# Side-chain swaps in a nanobody directed at PA0329

The site on the bacterial UPF0339 protein PA0329 posed a problem of mixed chemistry. Its strands and loops set nonpolar side chains among amides and charges of both signs, so a binder had to cover greasy surface without stranding the polar groups beside it. None of the binders described here was made or assayed, and all structures and binding effects are predictions.

Target sequence: MAAKFHLKKAKDGQFHFNLHAANGEIILTSELYKAKDSALGGIESVRKNSQRDGAFEVKPANNGKFHFVLKATNGQVVGQSQLYASQANAEAGVQSVKRATPEAGLSDES

Starting nanobody: DVQLQESGGGLVQAGGSLRLSCAASGSFDFNTPSGWWRQAPGKEREFVARIGLGGRIELADSVKGRFTISIDSAENTLALQMNRLKPEDTAVYYCFALLRDEYWGQGTQVTVSS

Folding the sequences together gives this model.
Amino acid sequence: MAAKFHLKKAKDGQFHFNLHAANGEIILTSELYKAKDSALGGIESVRKNSQRDGAFEVKPANNGKFHFVLKATNGQVVGQSQLYASQANAEAGVQSVKRATPEAGLSDES
Amino acid sequence: DVQLQESGGGLVQAGGSLRLSCAASGSFDFNTPSGWWRQAPGKEREFVARIGLGGRIELADSVKGRFTISIDSAENTLALQMNRLKPEDTAVYYCFALLRDEYWGQGTQVTVSS
């Protein structure tokens, strides 16, 4: 199974996407976008910024867990991860996004 | 599986205030896109307020200046502070969160009497 972006339409008519790793795990989720073209631009922003040093920030979350966010150069958060049991697991998740994004295809389910 | 539960609804006079809260089961972090929708009798569900990634806030035009949306990090709850309530704010209010899929609460009734 190859890594993929899944583009979806929410009930309020806005668009969002998930990045699935090759094993099917959702490793990054997006913002809500008013237009499909903006969501497609968000996908390309994720591809680009995931390869840039310093774009990821690993953060503690509630209940002793961790997650990470991916930021564009203007500081805007363009994606966030699931919760991880440890900082090390979250850091491994960052590497999974970096490996997935260059080759991830698009499944347009909107 | 994630379940969302609203609380804080009730009956209030016009001009009054209510604070709604939404709690999630399990290890759910309200730093996702999350917010509130409402549905009045005989009407479609309509957007009220949302916090997006990075804390970006959106409010429906009809509630701007009166409603405030926030996350209580200590309690891990999503809150909607509703001030200067009007009879037209009468509705069932639903908590919403987007993580991988859309999650919705069962709703809490808000009734604003004249």

Numbering runs sequentially along each chain and follows no antibody scheme. In the starting model, the nanobody's CDR2 lay against target E31 and V77 to Q80, while CDR3 reached target K8, A10, K11, H16, N18, I26 and L32. Each variant was built on and compared with the template, the best design up to that point. Swapped residues always belong to the binder.

1. S27->M changed a CDR1 serine that grazed target K65 and L83, and L99->S a CDR3 leucine that grazed target N18 and T29. The predicted effect on binding was neutral, and the template stood. M27 packed against target K65 and S99 stayed marginal, suggesting that neither position bore much load.

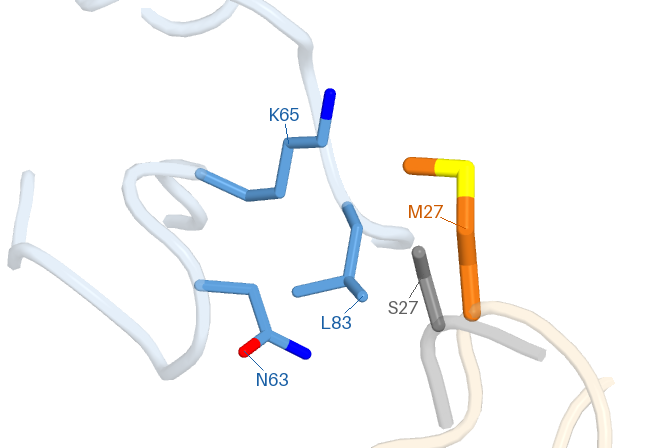
S27->M near target N63, K65 and L83, with the old side chain in gray, the new one in orange and target residues in blue. Only one of the repeated predictions is pictured each time, with dashes for its possible hydrogen bonds; the description keeps to bonds found in a majority of the models.

2. P33->S, L53->R, L98->N and E102->D were combined. P33 had brushed target S30 to L32. L53 had packed on target E31, V77, G79 and Q80, with a backbone hydrogen bond to E31. L98 had covered target H16 and L32, and E102 had rested on target A10 and K11, bonding to the latter's backbone. The complex was predicted to be far looser than the template's. No reliable pose emerged. Replacing two packed leucines with polar residues was a plausible cause, although no swap was isolated.

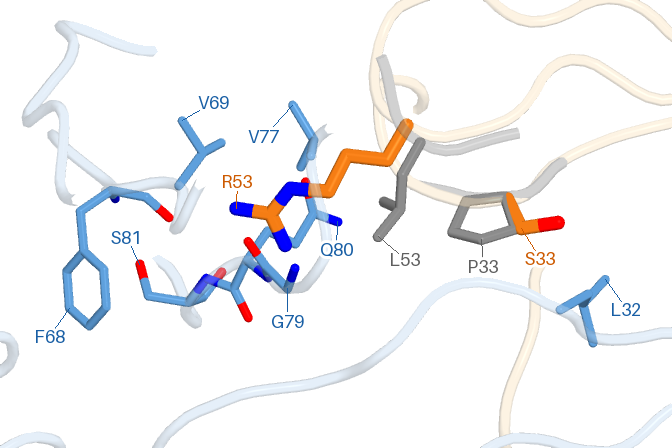
L53->R and P33->S, laid onto the earlier design's pose, near target L32, V69, V77, G79 and Q80.

3. S27->T altered the serine at the edge of target K65 and L83, while L53->K replaced the leucine on target E31, V77, G79 and Q80. Predicted affinity fell far below the template's, and the model found no dependable placement. Because position 27 had accepted methionine, lysine was the likelier cause, perhaps through burial of its charge against target V77 and G79.

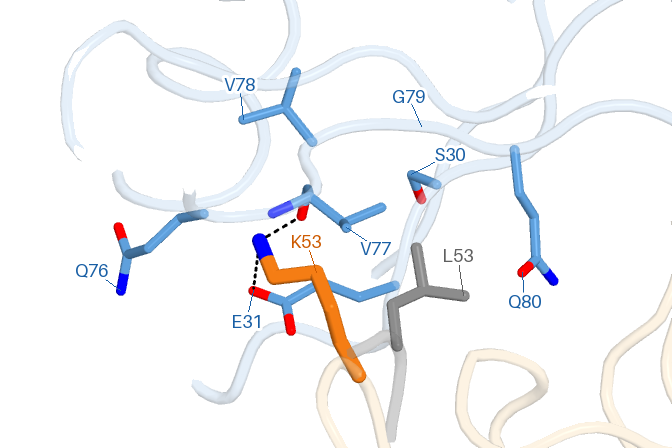
L53->K beside target S30, E31, V77, G79 and Q80.

4. D29->P replaced a CDR1 aspartate in glancing contact with target A61, N62 and L83. The computed verdict on binding was neutral, so the swap was not kept. Proline packed on target L83 and binder T32 gained a backbone hydrogen bond to target Q80, without evident benefit.

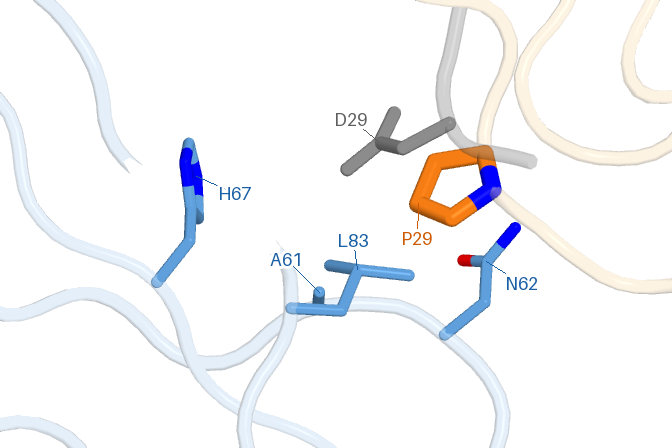
D29->P near target A61, N62, H67 and L83.

5. E58->G removed a CDR2 side chain that only skimmed target K34. The modelled complex was looser than the template's. Glycine made no lasting contact. A weak attraction to the lysine may have been lost, or the backbone may have become too flexible.

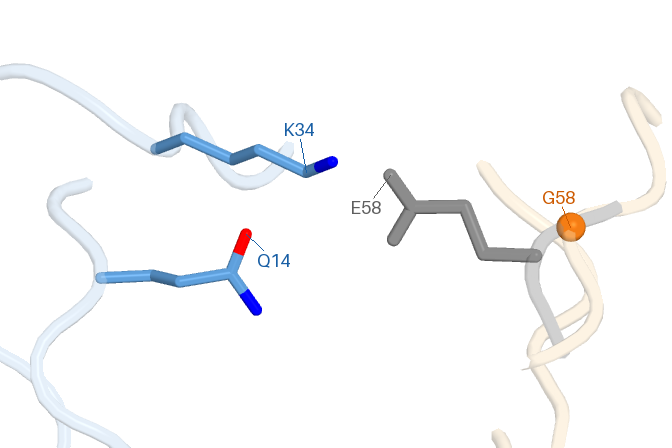
E58->G near target Q14 and K34.

6. R100->Q changed a CDR3 arginine that packed on target I26 and hydrogen-bonded through its backbone to target N18. Predicted affinity improved, and this variant became the template. Glutamine kept the same contacts, so these did not explain the gain. A neutral side chain may have been cheaper to desolvate beside the isoleucine.

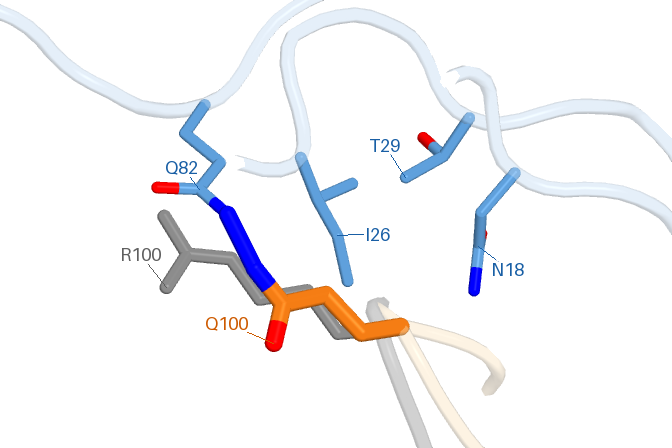
R100->Q among target N18, I26, T29 and Q82.

7. D29->N neutralized the aspartate bordering target A61, N62 and L83. Its predicted effect on binding was neutral, and the template was unchanged. Asparagine packed on target N62, but the charge at this position appeared to matter little.

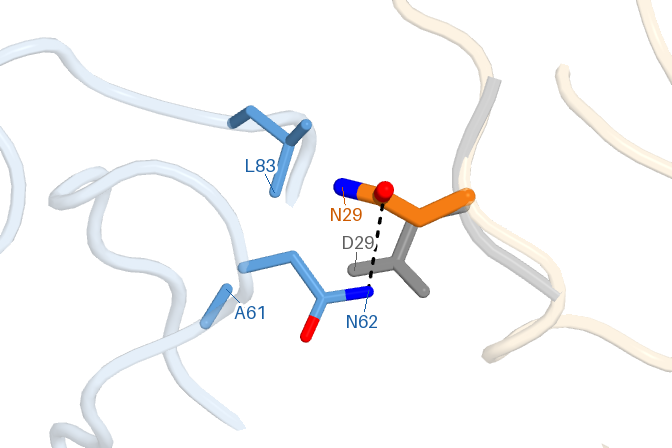
D29->N near target A61, N62 and L83.

8. N31->D changed a CDR1 residue whose backbone bonded to target Q80, and L53->F enlarged the leucine on target S30, E31, V77, G79 and Q80. The complex was expected to be looser than the template's. D31 bonded to target H67 instead of Q80, and F53 covered the same patch without the backbone bond to E31. These lost bonds may have outweighed the new one, but neither swap could be singled out.

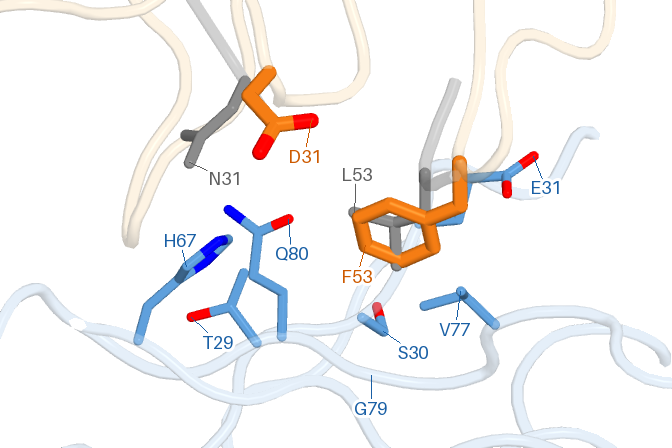
L53->F and N31->D near target E31, H67, V77, G79 and Q80.

9. T32->K, G54->Q and R56->Y changed residues lightly touching target Q80, V77 and Q76, respectively, while D101->L replaced the salt-bridge partner of target K8. Predicted affinity dropped sharply from the template's, and no credible pose was obtained. Crowding at positions 32 and 54 or loss of the ion pair could have been responsible.

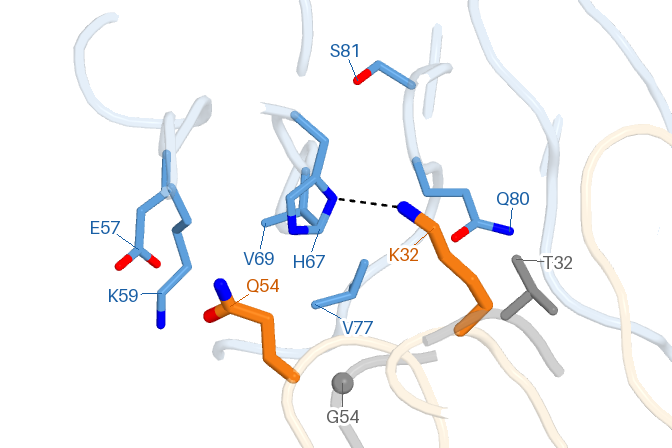
G54->Q and T32->K near target K59, H67, V69, V77 and Q80.

10. D29->S and R56->S changed residues on the fringes of target N62 and Q76, respectively. They came with L53->Y, at the target's E31 and V77 patch, and Q100->N, at target N18 and I26. The binding prediction was strongly unfavorable, with no trustworthy pose. A buried tyrosine hydroxyl or the shorter reach at position 100 might have contributed.

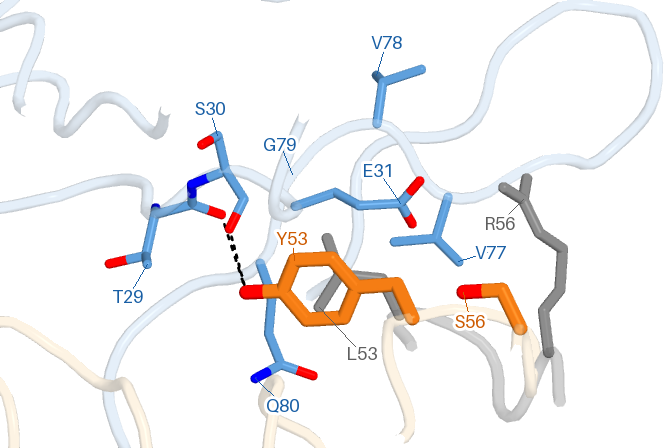
L53->Y and R56->S near target S30, E31, V77, G79 and Q80.

11. F28->I and F30->E replaced CDR1 phenylalanines that had no stable target contact. N31->D changed the residue backbone-bonded to target Q80, and L99->Y the leucine grazing target N18 and T29. The predicted complex was tighter, and all four swaps entered the template. D31 formed a salt bridge with target K59, packed on H67 and V69, and kept the Q80 bond. I28 merely brushed target N62, while E30 and Y99 made no regular contact. Binder S27, W37 and R50 gained hydrogen bonds to target N62, D12 and the L32 backbone, respectively, though binder P33 eased off target E31. The salt bridge, absent in variant 8, was a plausible contributor, perhaps enabled by the neighboring swaps.

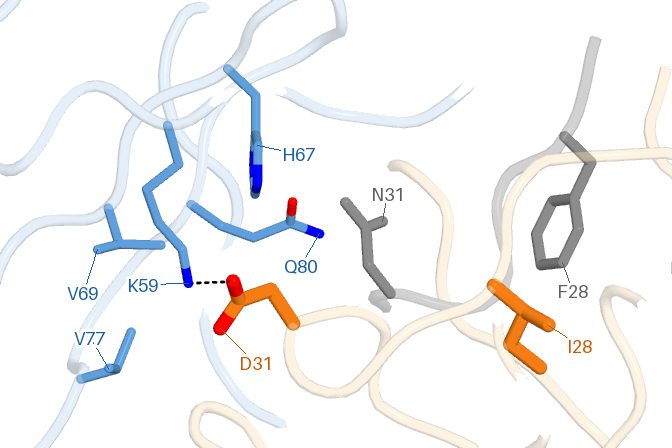
N31->D and F28->I near target K59, H67, V69 and Q80.

12. F96->H changed a CDR3 ring packed on target L32, and D101->Y replaced the aspartate paired with target K8. Predicted affinity was diminished relative to the template. H96 scarcely reached L32, Y101 packed on target I26, and binder Q100 bonded to the I26 backbone. These new contacts apparently did not offset the losses, which included the salt bridge and binder L53's backbone bond to target E31.

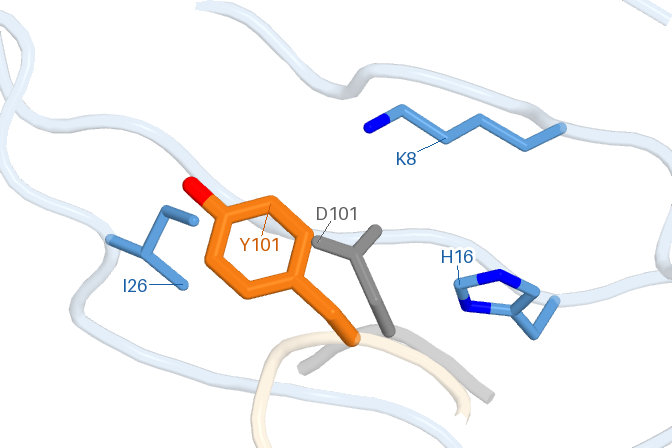
D101->Y near target K8, H16 and I26.

13. D29->E lengthened a residue now grazing target H67, and P33->L changed one brushing target S30 to L32 and Q80. The predicted effect on binding was neutral, and neither was retained. E29 hydrogen-bonded to target N62, and L33 packed on target E31 and L32. However, binder S27 lost its bond to N62 and binder D31 left target H67 and V69, so gains and losses may have cancelled.

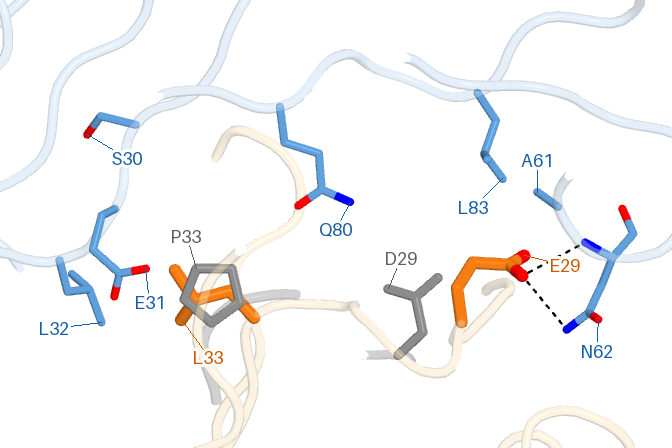
P33->L and D29->E near target E31, L32, A61 and N62.

14. D29->P was paired with G52->K, the old residues having lightly touched target H67 and E31, respectively. The modelled complex was tighter, and both swaps were carried forward. P29 packed on target H67, Q80 and L83, and K52 on target E31. Binder S27 shifted its bond from target N62 to N63, D31 traded packing on H67 and V69 for a hydrogen bond to Q80, and Y99 met target Q82. Proline alone had been neutral in an earlier template, so the gain may have reflected lysine lying near an acid, the remodelled CDR1, or both.

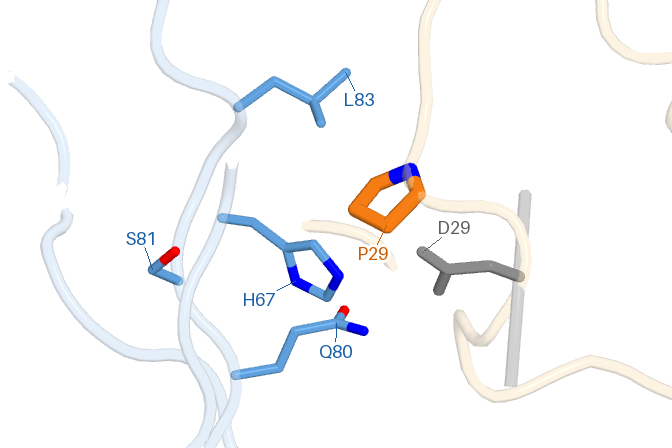
D29->P, with the old binder laid onto the new pose, near target H67, Q80, S81 and L83.

15. L53->V shortened the leucine on target E31, V77, G79 and Q80, while E102->G removed the side chain at target A10 and K11. Predicted affinity was greatly diminished versus the template. V53 retained only V77, G102 made no persistent contact, and binder P29, D31 and K52 also lost interactions. Trimming two separate anchors probably loosened the whole interface.

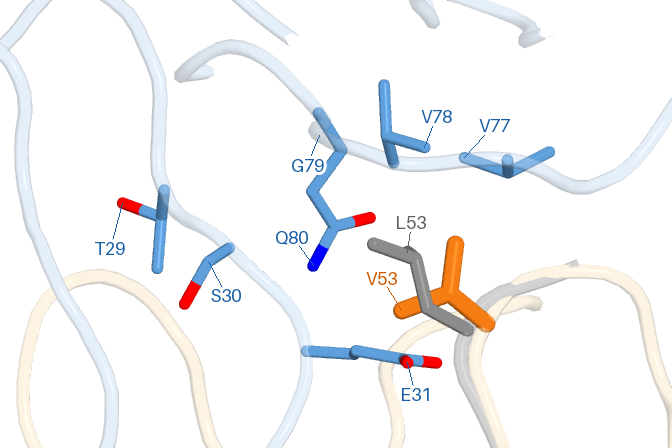
L53->V near target E31, V77, G79 and Q80.

16. D31->P replaced the aspartate bonded to target K59 and Q80, and L53->V again shortened the leucine on the target's E31 and V77 patch. The computed effect on binding was strongly unfavorable. P31 only grazed Q80. V53 still met target E31, V77 and Q80 but lost G79 and the backbone bond to E31. Proline could not supply the ion pair, and valine seemed too short, although their shares were unresolved.

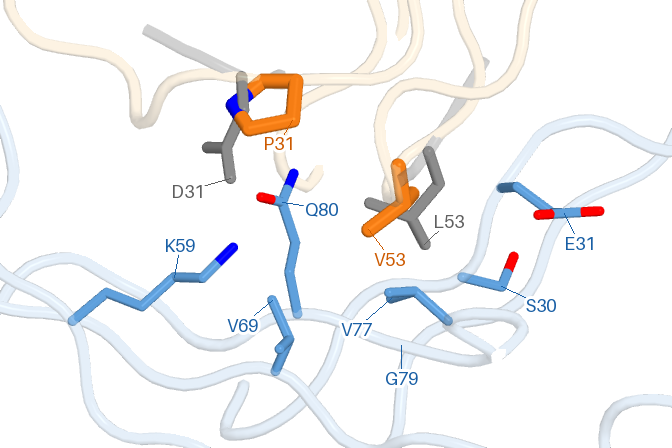
L53->V and D31->P near target E31, K59, V77, G79 and Q80.

17. K52->G removed the lysine packed on target E31, and Q100->N shortened the glutamine at target N18 and I26. The complex was predicted to be much looser than the template's. G52 lost touch with the target, and binder D31 lost its bond to target Q80. Yet N100 kept its contacts and added a hydrogen bond to target T29, and binder E58 paired with target K34. The contacts pointed toward loss of the lysine, without excluding a cost from asparagine.

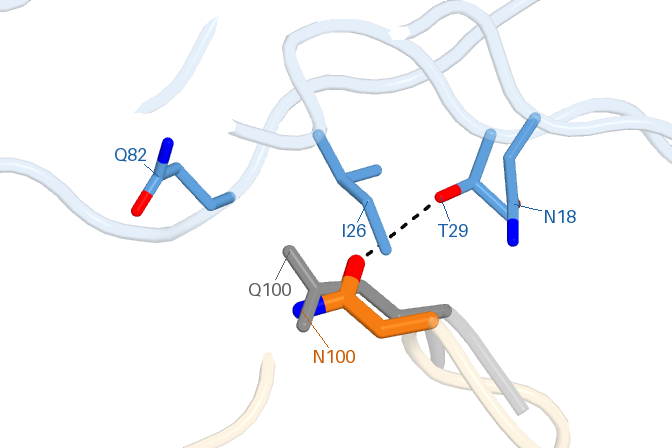
Q100->N among target N18, I26, T29 and Q82.

18. L53->F enlarged the leucine on target E31, V77, G79 and Q80, and F96->H changed the ring on target L32. Predicted affinity improved over the template, and both swaps were kept. F53 extended to target S30 and V78 and, unlike in variant 8, preserved the backbone bond to E31. H96 only skimmed L32, but binder W37 packed there and bonded to target D12. Binder R56 formed a salt bridge with target E31 as K52's packing there lapsed, and binder L98 and W104 lost contact with target T29 and D12, respectively. Both swaps had appeared in less favorable variants, so their value probably depended on the surrounding residues.

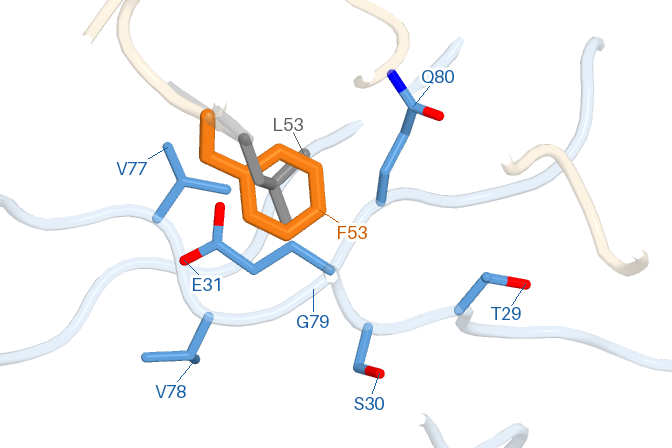
L53->F against target S30, E31, V77, V78, G79 and Q80.

Variant 18 was the best design overall, with a confidently modelled interface and binding predicted to be far better than at the start. It carried F28->I, D29->P, F30->E, N31->D, G52->K, L53->F, F96->H, L99->Y and R100->Q.

Final nanobody: DVQLQESGGGLVQAGGSLRLSCAASGSIPEDTPSGWWRQAPGKEREFVARIKFGGRIELADSVKGRFTISIDSAENTLALQMNRLKPEDTAVYYCHALYQDEYWGQGTQVTVSS

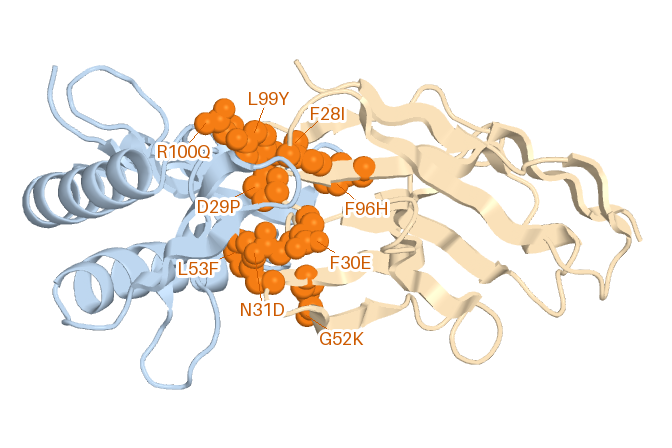
The whole final complex, with the target in pale blue, the binder in pale orange and side chains that differ from the start as orange spheres.

The predictions favored a sizeable nonpolar side chain at binder position 53, leucine or, in a suitable context, phenylalanine, covering the target's V77 to Q80 stretch with its backbone bonded to target E31. Basic residues at 52 and 56 suited the neighborhood of that glutamate. In CDR1, the favored combination placed aspartate at 31 against target K59 and Q80, and proline at 29 against target H67 and L83, while 27 and 29 otherwise tolerated change. In CDR3, the preferred designs kept leucine at 98 on target H16 and L32 and glutamate at 102 by target A10 and K11, with framework W37 at target D12 and L32. Glutamine at 100, beside target N18 and I26, gave the only predicted gain traceable to a single swap.

The predictions disfavored glycine at 58. They also disfavored variants with lysine, arginine, tyrosine or valine at 53, proline at 31, asparagine at 100, or loss of K52, D101 or E102, although these swaps were only seen in combination. Overall, they favored filling the nonpolar patch while preserving the hydrogen bonds and charge pairs around it.